Side-chain edits in a nanobody designed against a DUF771 domain-containing protein

Target, a DUF771 domain-containing protein from Bacilli: MVQILEVSVPIQIPENFVLVEKNEYRKLKENELLGSTWDMKDLRRKLKNMSSSSIKSKLLYPNQKFLDVKNGGFVKYPSGRGSDWRFGALKMANYIEENWSELMTKDDGISSKNK

Starting binder, a 123-residue nanobody (VHH): QVQLQESGGGLVQPGGSLRLSCAASGFIFDVSIMNWVRQAPGEGREWVSSINISGSGTYYADSVKGRFTIARDNVKNTLYLLMDSLKSDDTAVYYCARGSPGPPDKIETYRSWGQGTQVTVSS

This is the structural model for those sequences.
């Protein structure tokens, strides 16, 4: 038999902070990316400086026909020397999230790294 | 949490048409490659069609080209298969499936599957 005491404790929010709902916070973060364009430096920074070679081989080239802006995607693939990568930031961020396991599993030499 | 729910199957005569729908939730639909796969009685699963993230790039098995149309609505998070000129060989359970990076016809790599909807083409 357990007695439960319920109390109310006021929590003061620091002057430089606001309280927001979790879903509203997610929407605010998504709006930061809306309309933004990333280059390869931006993408690498978001992936803790993963090599561009790994990003290309794991995320970009396996599905190029599905991701290319020429086919309605969000990735501008370089067409030749001097051409730059460009990414729709919001869709690229979401694509990374949806493919995180594949991104990490293919490059993870779990046993090799411990040797 | 990932849910793929197919609907729109049924009994239809040869030469008839059906529209299949797949309601998707629990993942980010508009960055996912989506697929239709079918399984006829006593057969293995057969890749039918795939669609890119925008819906502008569509791909079909030779057995359904010119008769089937894949489409998606990224606002409603819904995948479609419009089936025209149906034949008895099209009788199968049709599955909606979420792909992973890689060739779309490698169905063993697909990440998520619906329960399927029965399509029966019979006179």
């Amino acid at each position: 038999m357990v007695q439960i005491l319920e109390v109310s404790v006021p929590i003061q929010i620091p002057e430089n902070f606001v309280l927001v709902e979790k879903n509203e916070y997610r929407k605010l973060k998504e709006n930061e990316l809306l309309g933004s364009t990333w280059d390869m430096k931006d993408l690498r920074r978001k992936l803790k400086n993963m090599s561009s070679s790994s990003i290309k081989s794991k995320l970009l080239y396996p599905n190029q026909k599905f991701l290319d802006v020429k086919n309605g995607g969000f990735v501008k693939y370089p067409s030749g020397r001097g051409s730059d990568w460009r990414f729709g930031a919001l869709k690229m961020a979401n694509y990374i999230e949806e493919n995180w396991s594949e991104l990490m599993t293919k490059d993870d030499g779990i046993s090799s790294k411990n040797k | 949490q990932v849910q793929l729910q197919e609907s729109g199957g049924g009994l239809v005569q040869p030469g008839g048409s059906l529209r299949l729908s797949c309601a998707a939730s629990g993942f980010i639909f508009d960055v996912s490659i989506m697929n239709w796969v079918r399984q006829a009685p006593g057969e293995g699963r057969e890749w039918v069609s795939s669609i890119n993230i925008s819906g502008s790039g569509t791909y079909y098995a030779d057995s359904v080209k010119g008769r089937f149309t894949i489409a998606r609505d990224n606002v409603k998070n819904t995948l479609y298969l419009l089936m025209d000129s149906l034949k008895s060989d099209d009788t199968a359970v049709y599955y909606c499936a979420r792909g992973s990076p890689g060739p779309p016809d490698k169905i063993e790599t697909y990440r998520s599957w619906g329960q399927g909807t029965q399509v029966t083409v019979s006179s």

The target site is mostly helical. It combines hydrophobic residues such as Leu59, Phe66, Tyr95 and Leu103 with polar ones such as Asn63, Glu98, Asn99 and Glu102, and includes a loop from Asn71 to Phe74. Numbering is sequential along each chain. All structures and outcomes are computed, not measured. The starting binder has no reliably predicted position on the target.

Design 1. With valine 31 changed to tyrosine in CDR1, predicted binding suffers. Neither version settles on the target, so no contact explains the loss, and the starting binder remains the running best.

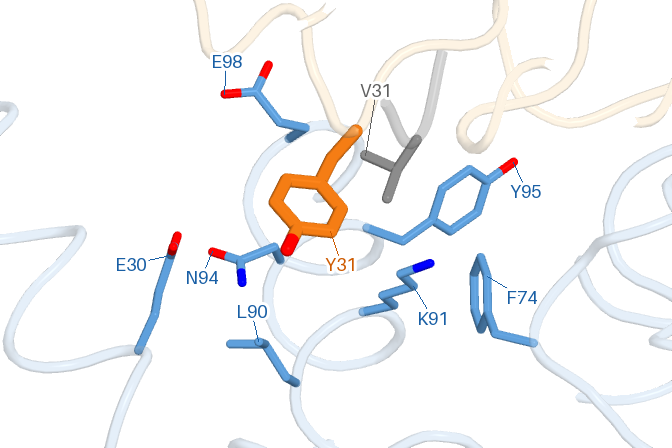
Valine 31 (gray) to tyrosine (orange), with target residues including Lys91, Asn94 and Tyr95 in blue. These views use one predicted model apiece and draw its polar contacts as dashes; some don't hold up in repeat predictions, and the text doesn't count them.

Design 2. Predicted affinity following isoleucine 33 to valine in CDR1 turns out lower. The side chain loses a methyl group, but without a dependable pose for either version the cause is unclear. Ile33 stays.

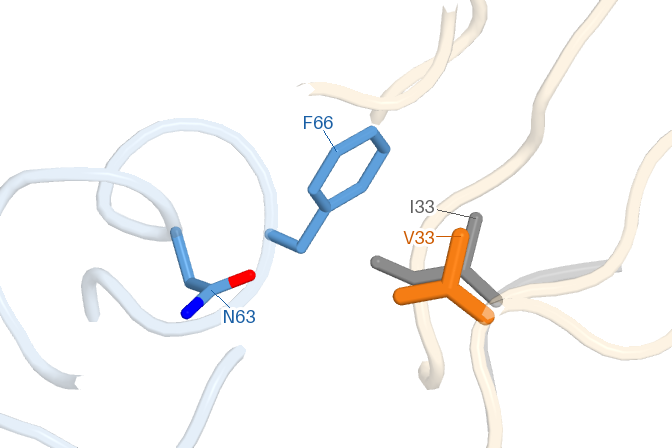
Isoleucine 33 to valine, with target Asn63 and Phe66.

Design 3. With proline 101 changed to leucine in CDR3, the nanobody is predicted to bind more strongly than the running best. A defined pose emerges, with Leu101 nestled among target Leu59, Tyr95, Asn99, Glu102, Leu103 and Lys106. Its backbone hydrogen-bonds to target Asn63, Glu102 and Lys106. Leucine probably anchors the loop by filling a partly hydrophobic pocket and supplying the backbone NH that proline lacks. The edit is carried forward.

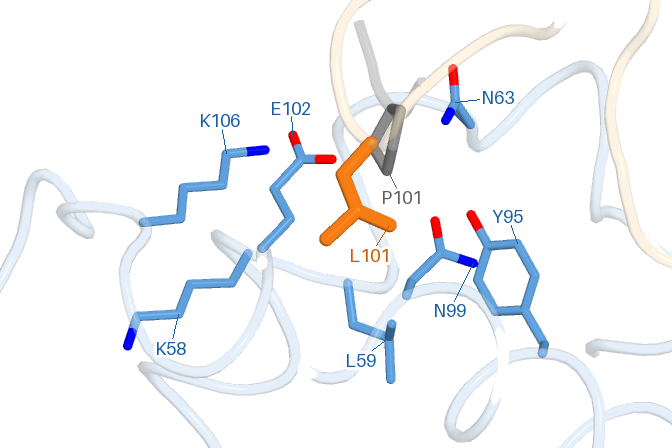
Proline 101 to leucine, with target Leu59, Asn63, Tyr95 and Glu102.

Design 4. The isoleucine 33 to valine variant, set against the new running best, is a weaker binder in the prediction. Ile33 touches target Asn63 and Phe66, whereas valine reaches only Phe66. Binder Ser100 and Pro104 also lose interactions with Asn63, and Leu101 loses its backbone bond to target Lys106. The longer side chain may help seat CDR3, and it is retained.

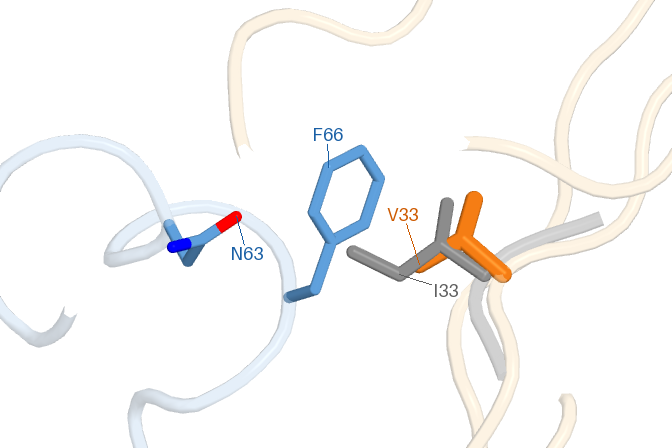
Isoleucine 33 to valine, beside target Asn63 and Phe66.

Design 5. With leucine 101 changed to aspartate, modelled binding suffers greatly. The pose in which leucine meets target Leu59, Tyr95 and Leu103 gives way to an uncertain placement. Burying a negative charge among these residues, next to target Glu102, is probably costly. Leu101 stays.

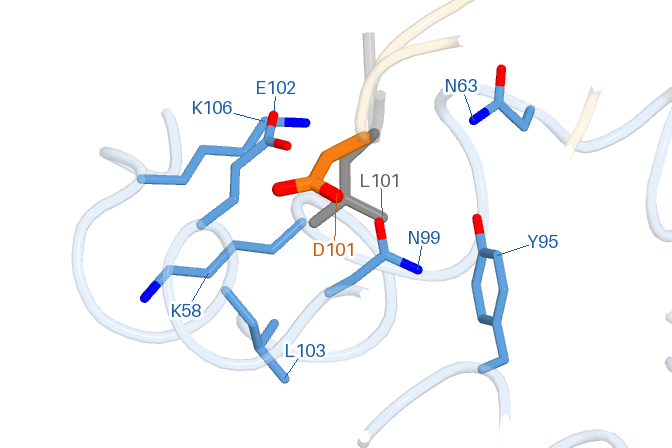
Leucine 101 to aspartate, laid onto the earlier pose, with target Tyr95, Glu102 and Leu103.

Design 6. Computed affinity following glycine 102 to tyrosine in CDR3 turns out higher. Glycine only grazes target Asn63, Glu102 and Lys106, while tyrosine rests against Lys106 and bonds through its backbone to Asn63. Binder Pro103 gains contact with target Pro62, though Pro104 leaves Asn63. The ring plausibly offers a broad surface for the lysine's hydrocarbon stem. Tyr102 joins the running best.

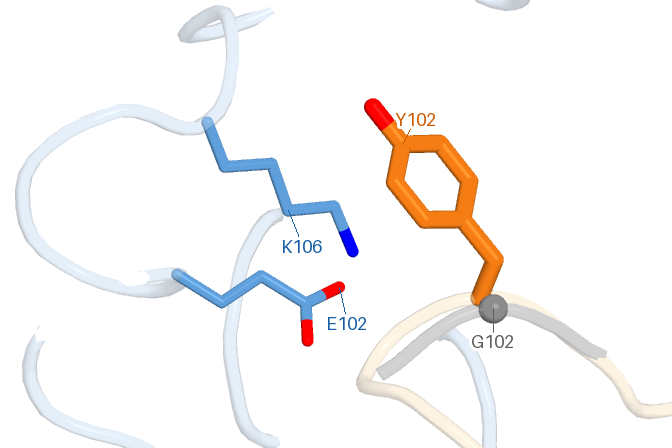
Glycine 102 to tyrosine, with target Glu102 and Lys106.

Design 7. This design combines serine 50 to isoleucine in CDR2 with serine 100 to histidine in CDR3, and is expected to bind far more weakly than the running best. Ser50 had touched target Phe66, and the Ser100 backbone had bonded to target Asn63. The variant cannot be placed reliably. Either larger side chain could crowd the interface, and neither is kept.

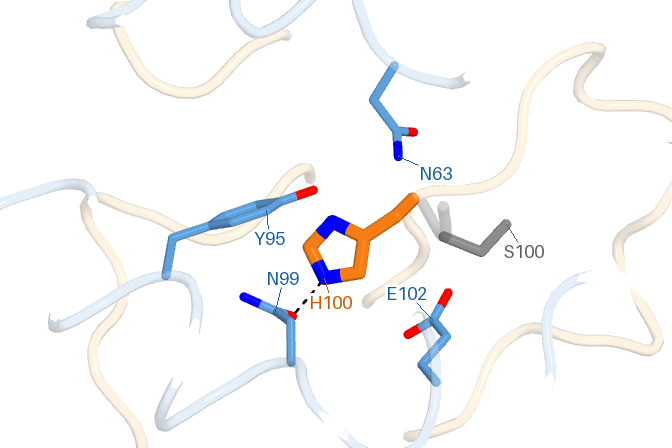
Serine 100 to histidine, with target Asn63, Tyr95, Asn99 and Glu102.

Design 8. The variant with glycine 57 to leucine in CDR2 and proline 104 to valine in CDR3 is predicted to be a much weaker binder than the running best. Leucine firms up a faint contact with target Asn71, and valine meets target Phe66 as proline did. However, binder Ile33 and Ser100 lose interactions with target Asn63, and Ser50 parts from Phe66. The pair may shift neighbouring residues out of place. Both edits are dropped.

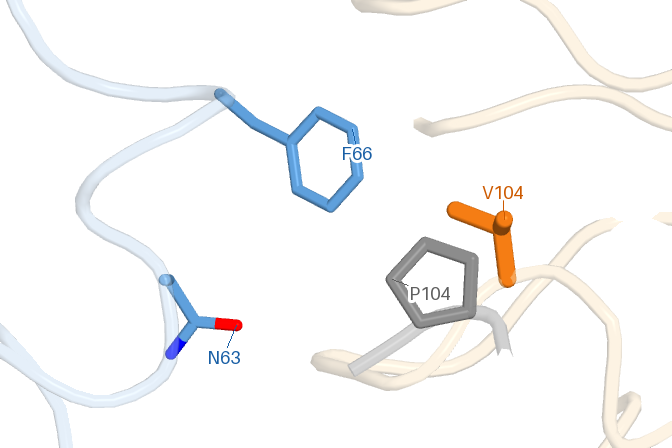
Proline 104 to valine, with target Asn63 and Phe66.

Design 9. With leucine 101 changed to tyrosine, predicted binding suffers severely. No clear pose remains, suggesting that the pocket lined by target Leu59, Tyr95 and Leu103 accepts leucine but not a longer, rigid ring with a polar tip. The running best is unchanged.

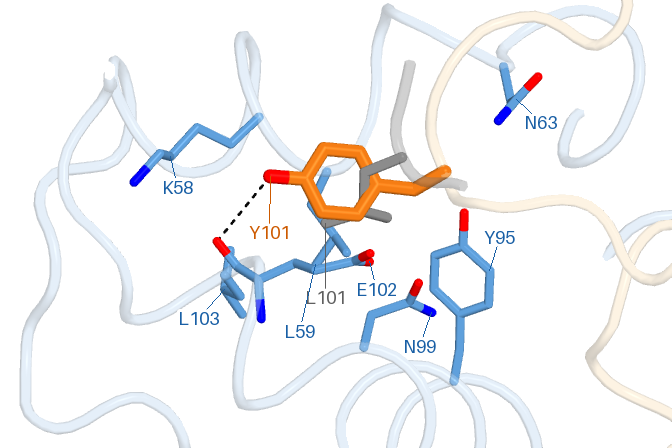
Leucine 101 to tyrosine, with target Leu59, Tyr95 and Leu103.

Design 10. Modelled affinity following isoleucine 28 to threonine in CDR1 and tyrosine 102 to glycine turns out lower. Threonine preserves isoleucine's contacts with target Asn94 and Glu98 and adds a hydrogen bond to Glu98. Glycine gives up the bond to target Asn63 and the contact with Lys106, while binder Leu101 and Pro103 no longer rest on target Lys106 and Pro62, respectively. Design 6 points to the missing tyrosine as the likely cause, leaving threonine's own effect unknown. Neither edit is kept.

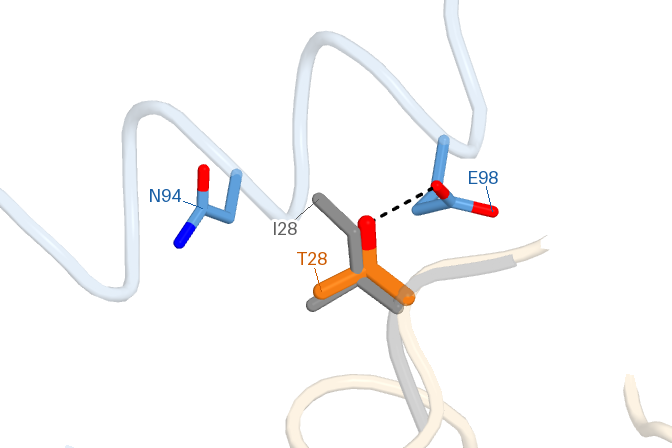
Isoleucine 28 to threonine, with target Asn94 and Glu98.

Design 11. With serine 100 changed to threonine, the nanobody is predicted to bind about as strongly as the running best. Threonine keeps the backbone bond to target Asn63 and adds contact with target Glu102. Meanwhile, binder Leu101 loses its bond to Asn63, and Arg111 its bonds to target Glu98 and Asn99. Gains and losses may cancel, and Ser100 stays.

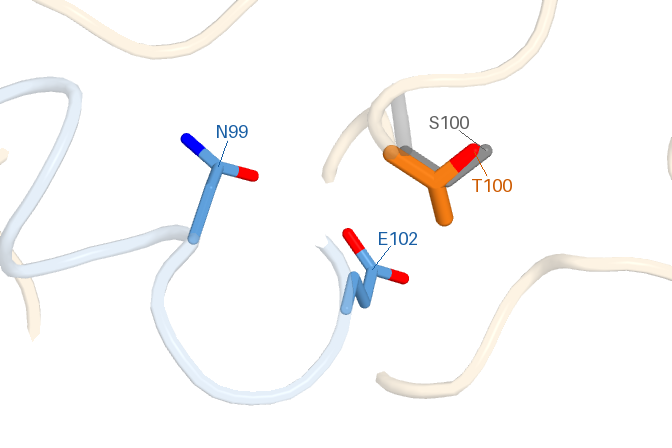
Serine 100 to threonine, with target Asn99 and Glu102.

Design 12. The variant with isoleucine 53 to asparagine and glycine 57 to leucine, both in CDR2, is computed to be a stronger binder than the running best. Asn53 keeps contact with target Phe74 but releases Gly73. Leu57 lies across target Lys65, Phe66 and Asn71, where glycine merely brushed Asn71. Binder Asn52 gains a hydrogen bond to the Phe66 backbone, while Ser56 loses its bond to Asn71 and Tyr59 its contact with Lys65. Leucine covers more of the target than in design 8, which may help, although the edits cannot be credited separately. Both are carried forward.

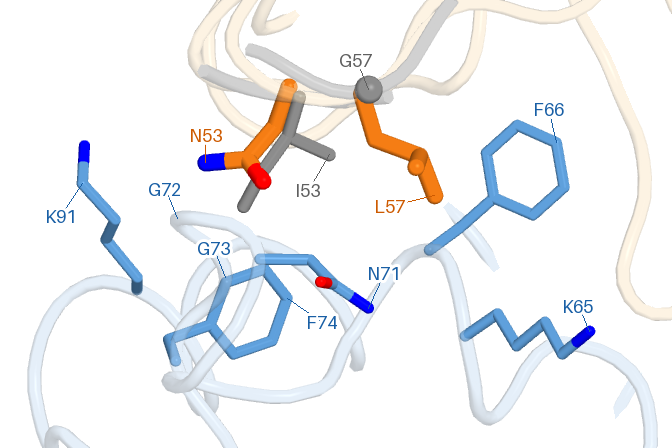
Isoleucine 53 to asparagine and glycine 57 to leucine, with target Lys65, Phe66, Asn71 and Phe74.

Design 13. With asparagine 53 changed to tryptophan and serine 100 to valine, expected binding suffers greatly. The old residues engaged target Phe74 and Asn63, respectively, and the new ones leave the pose uncertain. Tryptophan may be too bulky, or valine may lack a polarity that the similarly sized threonine provides at position 100. Both edits are discarded.

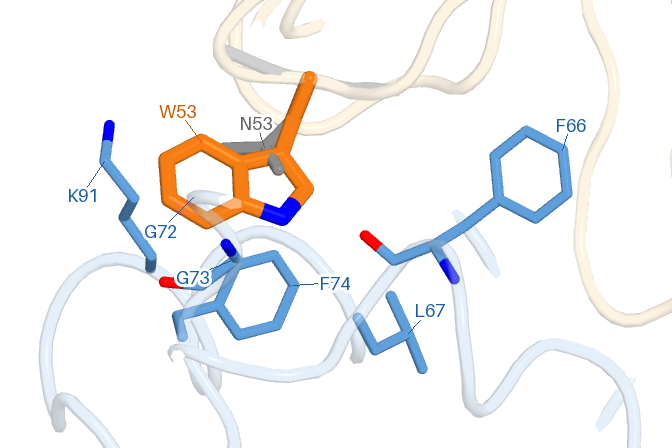
Asparagine 53 to tryptophan, laid onto the earlier pose, with target Gly72, Gly73 and Phe74.

Design 14. Predicted affinity following asparagine 52 to serine, serine 56 to phenylalanine and tyrosine 59 to aspartate, all in CDR2, turns out far lower. Ser52 loses asparagine's hydrogen bonds to the backbone of target Phe66 and Asn71, and Asp59 loses tyrosine's contact with Phe66. Binder Ile33, Ser50 and Asn53 also shed contacts. Phe56 sits more closely on target Asn71 and Gly72, and binder Val31 reaches target Glu98, but these gains apparently cannot offset the disruption around Phe66. None of the edits is kept.

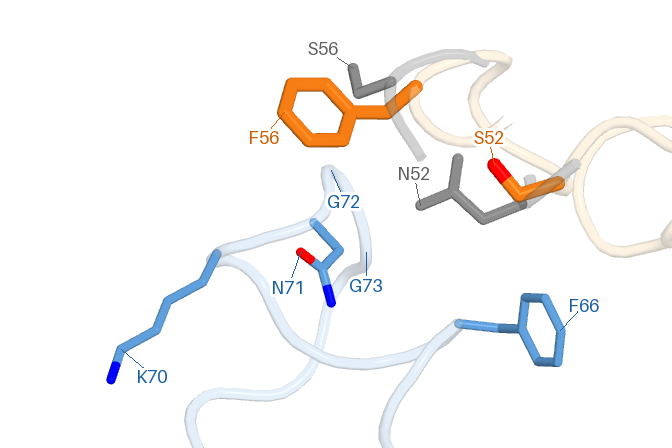
Asparagine 52 to serine and serine 56 to phenylalanine, with target Phe66, Asn71 and Gly72.

Design 15. With leucine 101 changed to tryptophan, the nanobody is modelled to bind far more weakly than the running best. It no longer docks convincingly. Tryptophan is hydrophobic, but probably too large for the space leucine fills between target Leu59, Tyr95 and Leu103. Leu101 is retained.

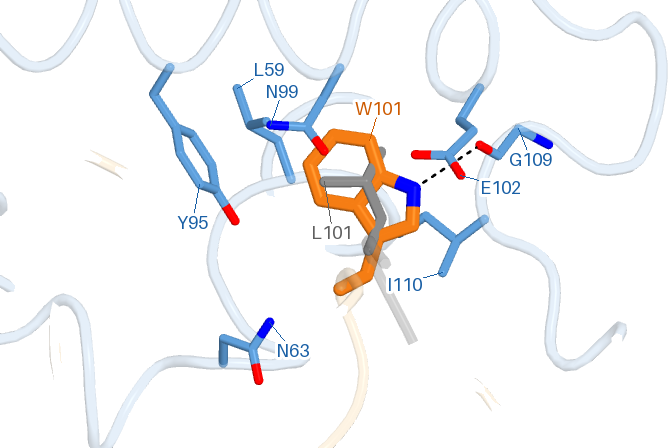
Leucine 101 to tryptophan, with target Leu59, Tyr95 and Asn99.

Design 16. The variant with isoleucine 33 to valine and tyrosine 102 to glycine, set against the running best, is a much weaker binder in the prediction. Valine keeps target Phe66 but loses Asn63, and glycine forfeits the bond to Asn63 and the contact with target Lys106. Binder Leu101 and Pro103 loosen as in design 10. Each smaller residue fares worse in single-edit comparisons, so both probably contribute. Neither is kept.

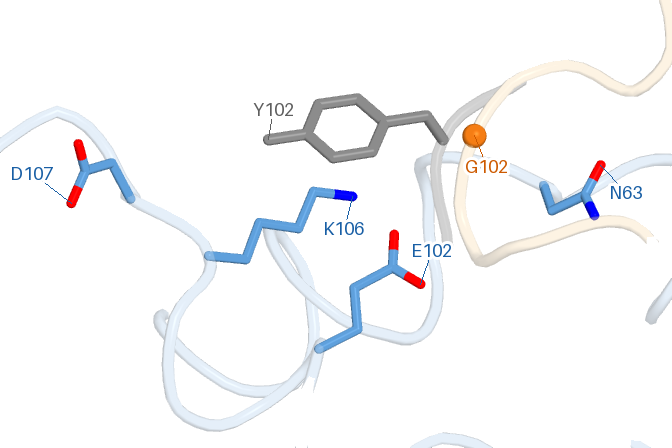
Tyrosine 102 to glycine, with target Asn63, Glu102 and Lys106.

Design 17. With isoleucine 33 changed to tyrosine and leucine 101 to arginine, computed binding suffers heavily. The pose becomes indeterminate. Arginine would bring length and charge into leucine's pocket, and tyrosine could crowd target Asn63 and Phe66 where isoleucine fits. Either could be responsible, and the running best stands.

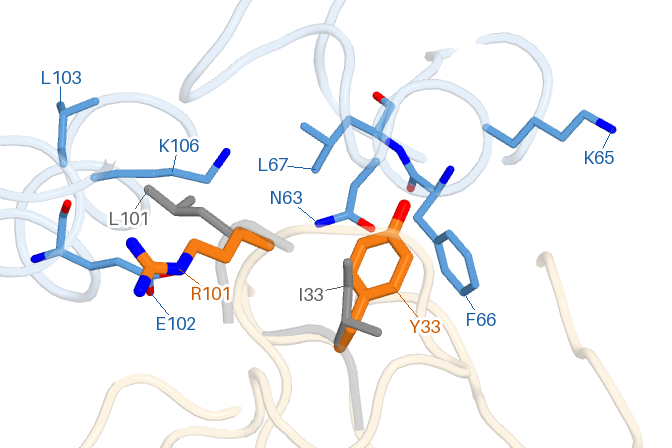
Leucine 101 to arginine and isoleucine 33 to tyrosine, laid onto the earlier pose, with target Asn63, Phe66 and Leu103.

Design 18. Predicted affinity following serine 100 to glycine, proline 104 to valine and arginine 111 to lysine, all in CDR3, turns out higher. Gly100 loses the backbone bond to target Asn63 and only skims the surface. Val104 preserves contact with target Phe66, and Lys111 keeps arginine's hydrogen bonds to target Asn99 and the Glu98 backbone. Binder Leu101 loses its bond to Asn63, and Pro103 leaves target Pro62. These contacts do not explain the gain, and no edit is isolated. All three are carried forward.

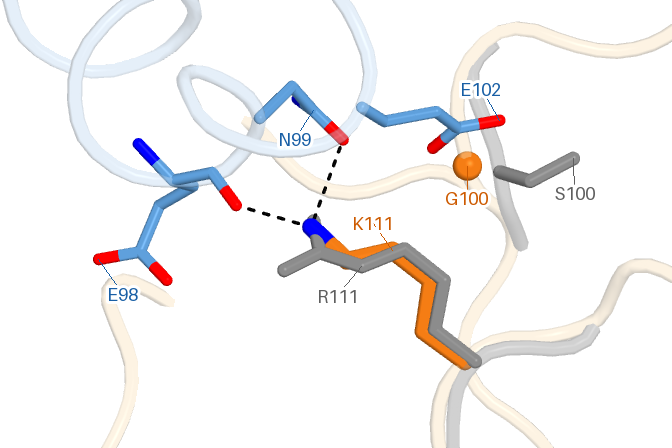
Arginine 111 to lysine and serine 100 to glycine, with target Glu98, Asn99 and Glu102.

Design 18 is the best overall, with a confidently modelled interface and far better predicted binding than the start. It carries Asn53, Leu57, Gly100, Leu101, Tyr102, Val104 and Lys111.

Final binder: QVQLQESGGGLVQPGGSLRLSCAASGFIFDVSIMNWVRQAPGEGREWVSSINNSGSLTYYADSVKGRFTIARDNVKNTLYLLMDSLKSDDTAVYYCARGGLYPVDKIETYKSWGQGTQVTVSS

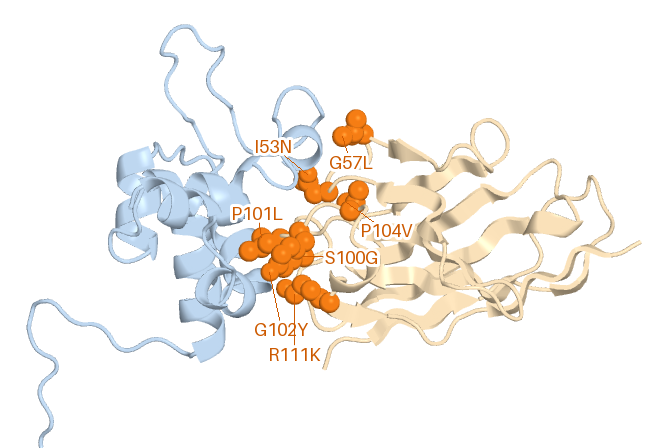
The final complex, with the target pale blue, the binder pale orange and side chains that differ from the start as orange spheres.

The predictions favor, above all, a medium-sized aliphatic side chain at binder position 101, where leucine sits among target Leu59, Tyr95 and Leu103. They prefer tyrosine to glycine at position 102, against target Lys106, and isoleucine to valine at position 33, spanning target Asn63 and Phe66.

The favored interface also surrounds target Phe66 with binder Ser50, Asn52, Leu57, Tyr59 and Val104, while the polar Asn52 and Ser54 hydrogen-bond to the target backbone. Binder Ile28 and Val31 give hydrophobic cover near target Asn94, and Lys111 donates hydrogen bonds to target Glu98 and Asn99. Binder Asp30 and Arg98 form salt bridges with target Lys91 and Glu98, respectively, although no edit tests them.

The predictions argue against proline, charged or aromatic residues at position 101, and against combinations that strip contacts from target Phe66. Added bulk at binder positions 50, 53 and 100 is suspect, but it fares badly only in combined edits, and threonine is tolerated at 100. Leu57 and Val104 appear in both poorer and better designs, so their predicted value has to be judged with the residues that accompany them.